The target is a PIN family toxin component of a toxin-antitoxin system from a Myxococcales bacterium.

Target sequence: MRVVVDTNVVVSALLRPGSVPARALDLLLERGALFLYDTRIVAEYRSVLARPKFRPIDPARRERLLDELLAAPPIAHVPAWPGPLLDPDDRMFVEVALASHADAVITGNLRDYPSDLGFEVLPPATLLARLESSR

Starting antibody Fv: VH: EVKLEESGAELVRPGASVTLSCAASGYTFIKNDIHWVKQPPVGGLEWIGTLYTYNGKTAYNQNFKGRATLTADKSSSTAYMELRSLTSEDSAVYYCTRDNAEDRTDLGRNYMGYWGQGTSVTVSS VL: DIQMTQSPSSLSASLGGKVTITCQSSQDIDSYLGWYQHKPGKGPRLLIHYTILLEPDIPSRFSGSGSGRDYSFSISNLEPEDTATYYCLQGYNNVLTFGAGTKLELK

Predicted complex (target, then binder):
Amino acid sequence: MRVVVDTNVVVSALLRPGSVPARALDLLLERGALFLYDTRIVAEYRSVLARPKFRPIDPARRERLLDELLAAPPIAHVPAWPGPLLDPDDRMFVEVALASHADAVITGNLRDYPSDLGFEVLPPATLLARLESSR
Amino acid sequence: EVKLEESGAELVRPGASVTLSCAASGYTFIKNDIHWVKQPPVGGLEWIGTLYTYNGKTAYNQNFKGRATLTADKSSSTAYMELRSLTSEDSAVYYCTRDNAEDRTDLGRNYMGYWGQGTSVTVSS
Amino acid sequence: DIQMTQSPSSLSASLGGKVTITCQSSQDIDSYLGWYQHKPGKGPRLLIHYTILLEPDIPSRFSGSGSGRDYSFSISNLEPEDTATYYCLQGYNNVLTFGAGTKLELK
């Protein structure tokens, strides 16, 4: 599976070990999923995870997860996508998903993403249920 | 500064309808959902419903489904709740609230981080 | 709908002490639980979201824990201003459910 992971999924997976987002990402990693990102997405992951409100996150667990999610090289050429978005900060996730031909964007905030762009927009619970029902 | 300014107190007769308003400011209205909560004089807080401001969709507590209608005017950043067929049991303080998500990376969507001052509704014959 | 059972319904405690309030959900809610304070004469206030995340300006003597169906909220070093009714709220799905509330009085 080729996936782009929204920052909110990374945050919730790190805050609560054994949570649905954590289990979904763990199962994706176990099955050799390809995590798609560019340098803007890495910068957001690092910036958000450094916020004081997320101090309960275990630093060792954070770095292990990021090493796994960022194992492949970043997508180098990501064309601009000019479509309308609720939040401009979602643009990089849409653009990477389009440029890399992702199967899905994994997000807890479905309403923030357009439909019908050639990739699915999946919450962690839906993803986990699909992964558990298939091999 | 996020502010939710609710409409003033209402005195209404049984069987009437009331429409409460909630003028939002200090943020981009469609980025956050609006929840409505009832505080009766006796008893606990009760969630009435949620307005998903981006697309206008709603979810309702079953106890209010068919009697409550949540809408918004995006151009004025104002949410509305119409409550119909009022009885004395509807006498309460009603709050509008905004979700607690500060941006797209936050976990705060179904948590009520910002509260209006409340609107008192009195249903009396 | 997800039912929330909050305990106790009321309690009294001494200044400087500690109290613990619990909420149990009728199904696994995956830590999507918030805690709210409602003081007489004031509007409700969010203290904690996602089980453990303190809101800005909430003292660290307030804490939350739990997982699955069982959640706890604690206040240590109780102060007079902690007299309030406390509610849990599950936010797992699109139908939100408050607990029945716990009235806290300080002696």

Nothing was tested at the bench: all structures and effects on binding are model predictions.

Round 1 changed L:Asp30 to Glu and L:Ser31 to Arg. (H: and L: mark the binder's heavy and light chains, each numbered sequentially; unprefixed residues are the target's.) In CDR-L1, the aspartate lay against Ser19 and Val20 and hydrogen-bonded to the Val20 backbone, while the serine hydrogen-bonded to Arg16. Predicted association was strongly disfavored relative to the reference, the best design so far and here the starting one. No reliable bound structure emerged. Longer side chains may have crowded the site, with the new arginine also repelling Arg16.

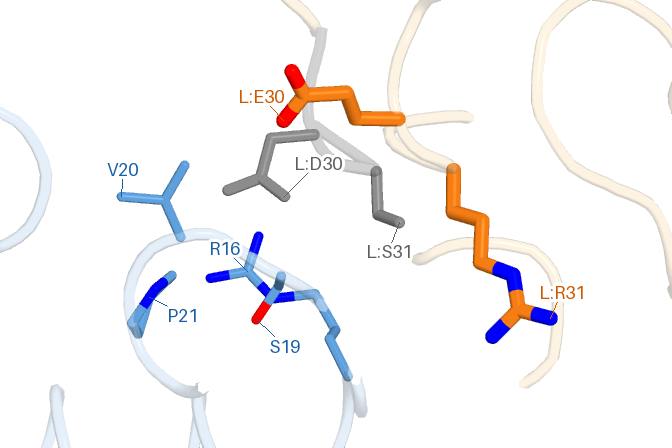
L:Asp30 to Glu and L:Ser31 to Arg near Arg16, Ser19 and Val20, with old side chains gray, new ones orange and target residues blue. Throughout, dashed lines are the polar contacts of just the one model drawn; only those that persist from model to model count as bonds in the text.

Round 2 changed H:Ile30 to Leu and H:Arg109 to Leu. The CDR-H1 isoleucine touched Leu86, and the CDR-H3 arginine sat near the like-charged Arg111. The modelled interface was far poorer than the reference's. The complex could not be placed with confidence, leaving unexplained why removing an apparent repulsion did not pay.

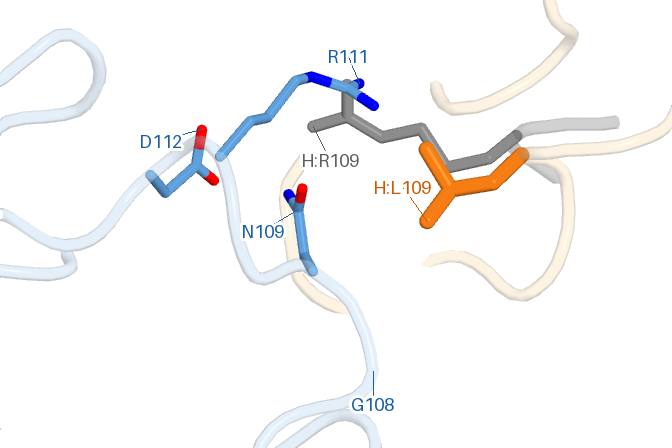
H:Arg109 to Leu beside Asn109, Arg111 and Asp112.

Round 3 changed H:Thr53 to Pro and H:Asp106 to Gly. The CDR-H2 threonine had no lasting target contact, whereas the CDR-H3 aspartate formed a salt bridge with Lys53. The pair was predicted to improve binding greatly and entered the reference. Proline stayed clear of the target and glycine only grazed Asn8. However, H:Tyr52 gained a hydrogen bond to Asp112, H:Glu102 settled against Lys53, and H:Asp103 made a backbone hydrogen bond with Arg51, although H:Leu107 loosened from Val11. Proline restricts a backbone and glycine frees it, so either may have repositioned its neighbors.

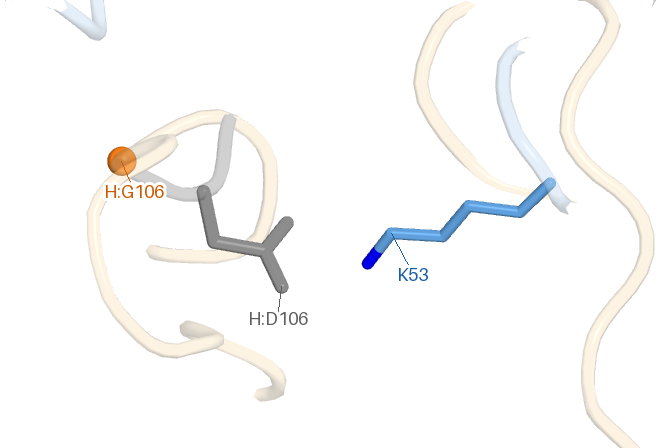
H:Asp106 to Gly beside Lys53.

Round 4 changed H:Leu107 to Phe and L:Asp30 to Thr. The leucine skimmed Val11, Ser12 and Leu15, and the aspartate held Ser19 and Val20. Computed association was much less favorable than for the reference. Phenylalanine packed against Val11, Leu15 and Phe54, but threonine kept no stable contact and H:Glu102 lost Lys53. The added hydrophobic packing apparently could not offset these losses.

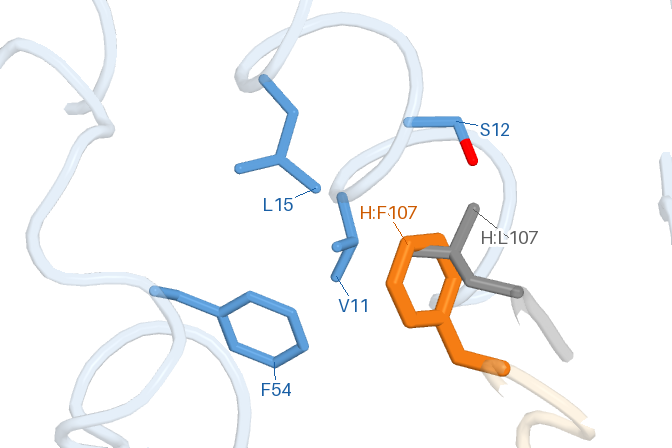
H:Leu107 to Phe among Val11, Ser12, Leu15 and Phe54.

Round 5 changed H:Tyr52 to Gln and H:Thr105 to Ser. The tyrosine rested on Arg111 and hydrogen-bonded to Asp112; the threonine touched Phe54. The predicted interface fell below the reference's. Serine contacted Val11 and Phe54, but glutamine scarcely reached Arg111, and H:Asp103 replaced H:Glu102 as the partner of Lys53. Tyrosine's combination of a broad ring and a far-reaching hydroxyl was probably missed.

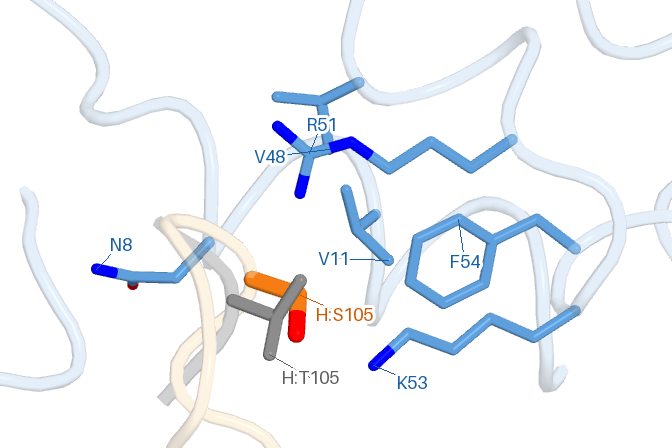
H:Thr105 to Ser near Val11, Val48 and Phe54.

Round 6 changed H:Asp103 to Asn and L:Asp30 to Gly. The heavy-chain aspartate made its backbone bond with Arg51 but lay near the acidic Asp87 and Asp89; the light-chain one held Ser19 and Val20. These mutations probably impaired binding severely. Asparagine preserved the backbone bond without the charge, while glycine lost hold of the target, suggesting that the CDR-L1 contact mattered more than the relieved repulsion.

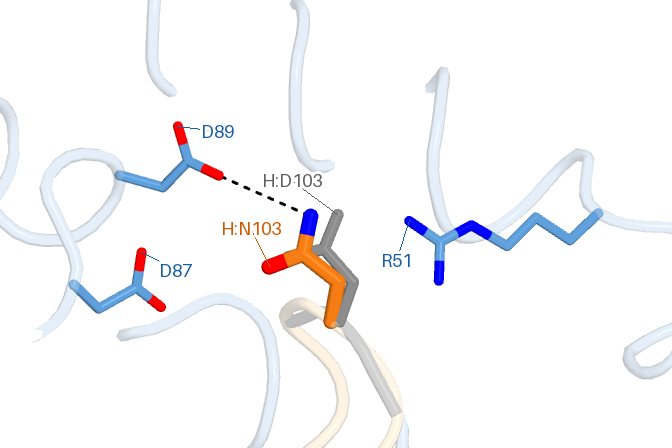
H:Asp103 to Asn near Arg51, Asp87 and Asp89.

Round 7 changed H:Arg104 to Asp and L:Tyr50 to Asp. The arginine formed salt bridges with Asp6, Glu44, Asp87 and Asp90, and the CDR-L2 tyrosine lay against Leu15 and Arg16. Association was predicted to be disfavored relative to the reference. H:Asp104 paired with Arg51 and L:Asp50 with Arg16. These new salt bridges likely compensated only partly for abandoning the acidic cluster and the aromatic packing.

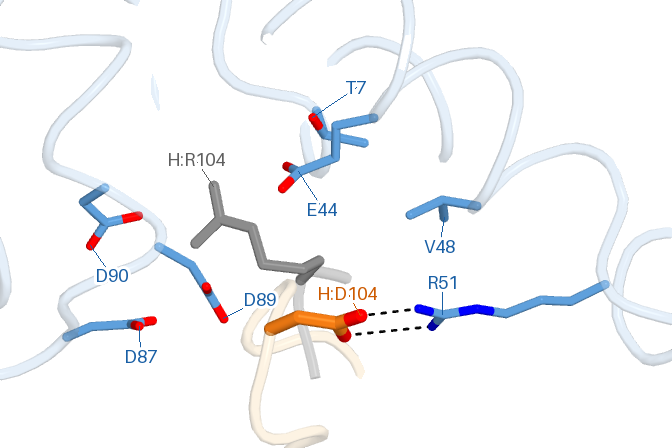
H:Arg104 to Asp near Glu44, Arg51, Asp87 and Asp90.

Round 8 changed H:Arg104 to Tyr and L:Leu53 to Met. The arginine occupied the acidic cluster, and the CDR-L2 leucine touched Leu15. The interface was likely far worse than the reference's. The model found no dependable binding arrangement. A neutral ring plausibly made a poor partner for clustered carboxylates, though the methionine may have contributed.

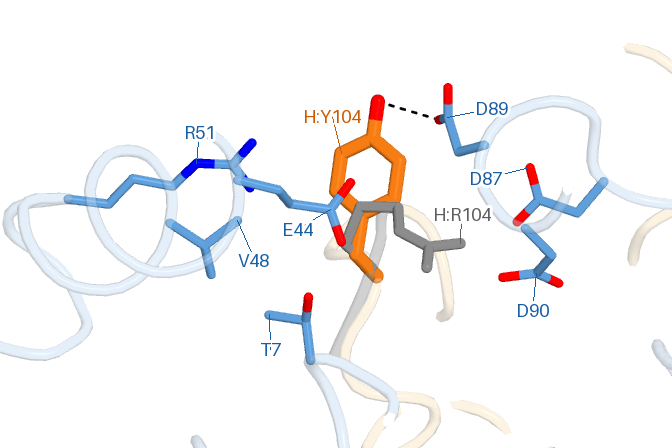
H:Arg104 to Tyr near Glu44, Asp87, Asp89 and Asp90.

Round 9 changed H:Lys31 to Thr and L:Tyr50 to Lys. The CDR-H1 lysine leaned on Leu86, and the tyrosine covered Leu15 and Arg16. Predicted binding was sharply impaired. With no trustworthy complex to inspect, one could only suspect that trading the ring for a positive charge beside Arg16 was costly.

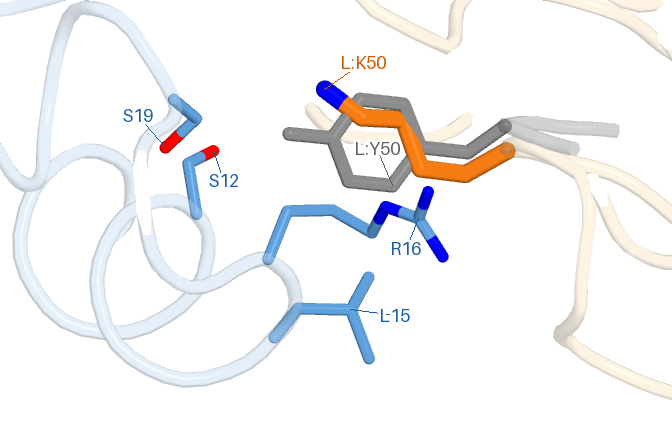
L:Tyr50 to Lys near Ser12, Leu15 and Arg16.

Round 10 changed H:Leu107 to Trp and L:Leu53 to Tyr. The first leucine brushed Val11, Ser12 and Leu15, and the second packed against Leu15. Modelled association was strongly disfavored against the reference. Tryptophan reached Leu15, Lys53 and Phe54, while tyrosine touched Leu15 and Pro56 and hydrogen-bonded to the Leu15 backbone. Yet H:Arg104 left Val48, H:Arg109 stopped packing against Arg111, and L:Ile52 left Arg16. As with phenylalanine in round 4, extra bulk may have displaced contacts elsewhere.

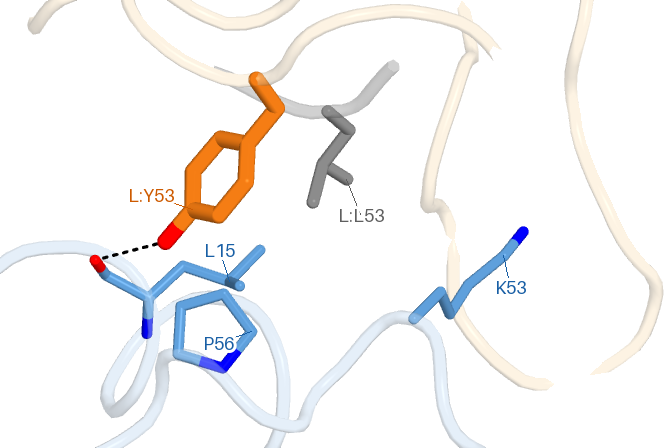
L:Leu53 to Tyr near Leu15, Lys53 and Pro56.

Round 11 changed H:Tyr52 to Asn and H:Thr105 to Ser, replacing residues that touched Arg111 and Asp112, and Phe54, respectively. The computed interface was far inferior to the reference's. Asparagine hydrogen-bonded to Arg111 but missed Asp112, serine again touched Val11 and Phe54, and H:Glu102 lost Lys53. Since round 5 carried the same serine, asparagine appeared even less suitable than glutamine, perhaps because it is shorter.

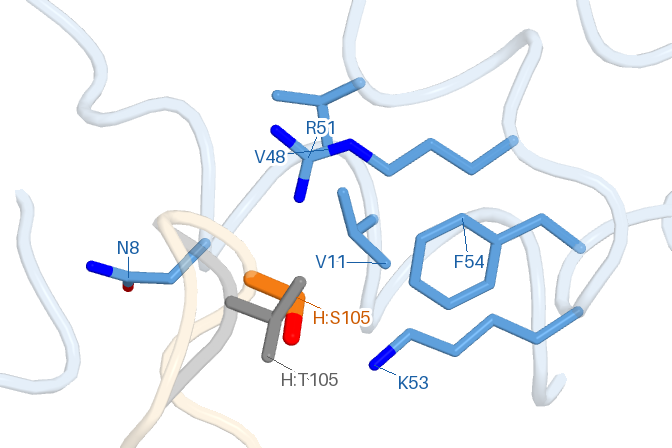
H:Thr105 to Ser near Val11, Lys53 and Phe54.

Round 12 changed H:Ile30 to Thr and H:Arg109 to Tyr. The isoleucine touched Leu86; the arginine hydrogen-bonded to Asn109 and packed against it and Arg111. The mutations were expected to weaken binding greatly. Tyrosine reproduced the arginine's contacts, but threonine barely met Leu86, H:Lys31 slipped off it, and H:Tyr52 lost Asp112. A looser fit around Leu86 was a plausible cause.

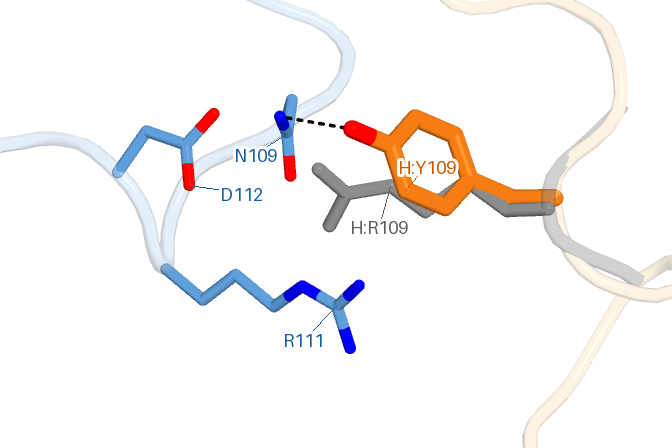
H:Arg109 to Tyr beside Asn109, Arg111 and Asp112.

Round 13 changed H:Asp33 to Gln and H:Arg104 to His. The CDR-H1 aspartate formed a salt bridge with Arg111, and the arginine engaged the acidic cluster. Predicted association fell far behind the reference. Glutamine hardly contacted Arg111. Histidine hydrogen-bonded to Glu44 and touched Asp89 and Asp90 but formed no salt bridges, so lost charge pairing at both sites probably contributed.

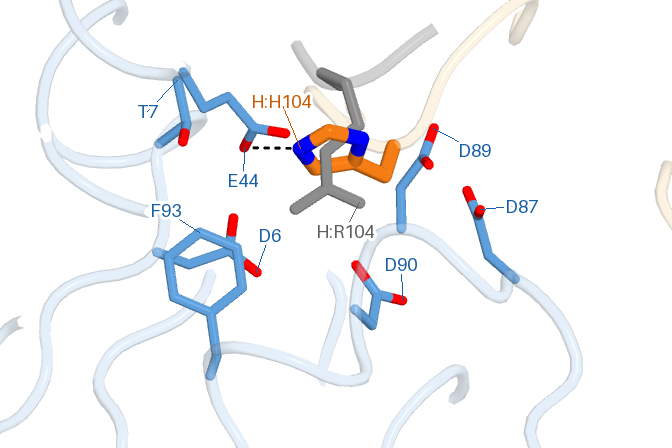
H:Arg104 to His among Asp6, Glu44, Asp87 and Asp90.

Round 14 changed H:Gly106 to Ser and L:Tyr32 to Lys. The glycine grazed Asn8, and the CDR-L1 tyrosine had no persistent target contact. The interface was likely better than the reference's, and both mutations were carried forward. Serine lightly touched Asn8, Gly108 and Asn109, while lysine stayed off the target. H:Asp103 no longer sat close to Asp87, possibly easing repulsion, but the contacts did not clearly explain the gain.

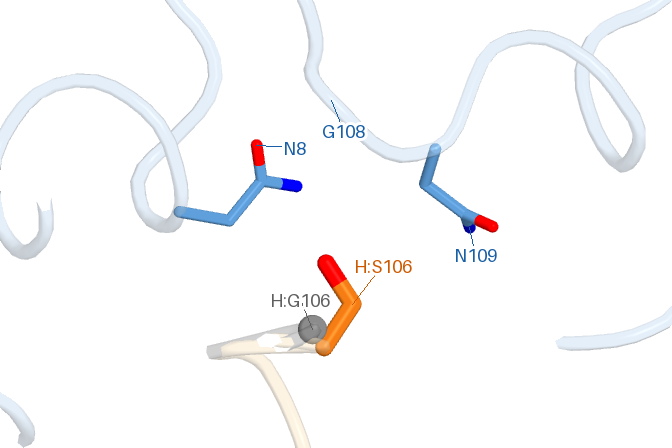
H:Gly106 to Ser near Asn8, Gly108 and Asn109.

Round 15 changed H:Tyr52 to His and H:Asp103 to Ser. The tyrosine engaged Arg111 and Asp112, and the aspartate made a backbone bond with Arg51. This pair probably impaired binding relative to the updated reference. Serine kept that bond, and histidine still packed against Arg111. Like glutamine and asparagine, however, it missed Asp112, pointing again to the tyrosine hydroxyl.

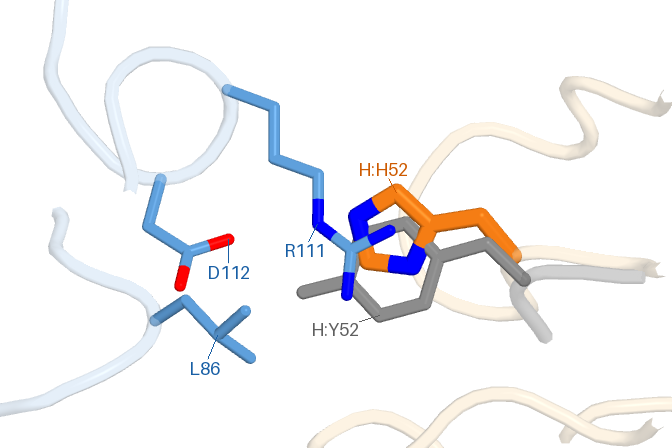
H:Tyr52 to His near Leu86, Arg111 and Asp112.

Round 16 changed L:Asp30 to Gln and L:Ser31 to Gly, replacing the hydrogen-bond partners of the Val20 backbone and Arg16. Association was computed to be much less favorable than for the reference. Glutamine merely packed against Val20, glycine only brushed Arg16, and L:Ile52 lost Arg16 too. This target loop seemed to require short, precisely placed polar groups.

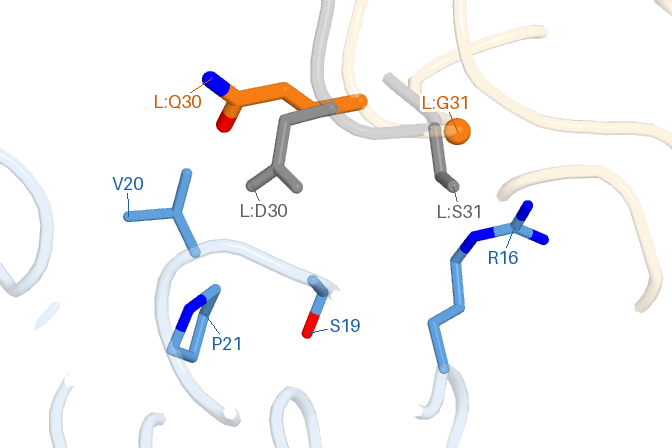
L:Asp30 to Gln and L:Ser31 to Gly near Arg16, Ser19 and Val20.

The best design came from round 14 and carried H:Thr53 to Pro, H:Asp106 to Ser (by way of Gly) and L:Tyr32 to Lys. Its interface was confidently modelled, and its predicted binding far surpassed that of the starting design.

Final sequence: VH: EVKLEESGAELVRPGASVTLSCAASGYTFIKNDIHWVKQPPVGGLEWIGTLYPYNGKTAYNQNFKGRATLTADKSSSTAYMELRSLTSEDSAVYYCTRDNAEDRTSLGRNYMGYWGQGTSVTVSS VL: DIQMTQSPSSLSASLGGKVTITCQSSQDIDSKLGWYQHKPGKGPRLLIHYTILLEPDIPSRFSGSGSGRDYSFSISNLEPEDTATYYCLQGYNNVLTFGAGTKLELK

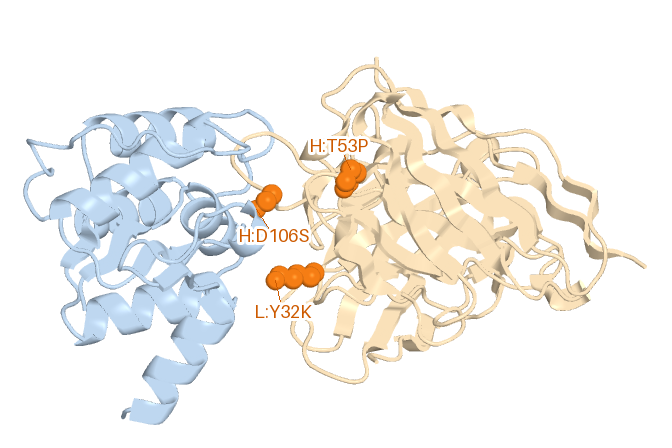
The final complex, with the target pale blue, the binder pale orange and side chains that differ from the start shown as orange spheres.

Because mutations came in pairs, preferences at single positions remained inferences. The predictions favored a long cation, H:Arg104, in the cluster of Asp6, Glu44, Asp87 and Asp90, with acidic H:Asp33 facing Arg111 and H:Glu102 facing Arg51 and Lys53. They favored H:Tyr52 spanning Arg111 and Asp112, and H:Arg109, which paired with Asp112 in the final model despite the nearby positive charge. Hydrophobic packing came from H:Ile30 and H:Tyr54 at Leu86, and from L:Tyr50 and L:Leu53 at Leu15. The loop from Arg16 to Val20 suited the short, polar L:Asp30 and L:Ser31.

The predictions disfavored designs that replaced H:Arg104, H:Tyr52 or L:Asp30, put large rings at H:107, or placed positive charges beside Arg16. The predicted gains came from keeping the anchors while combining a small, neutral residue at H:106 with changes just outside the contact surface, H:Pro53 and L:Lys32.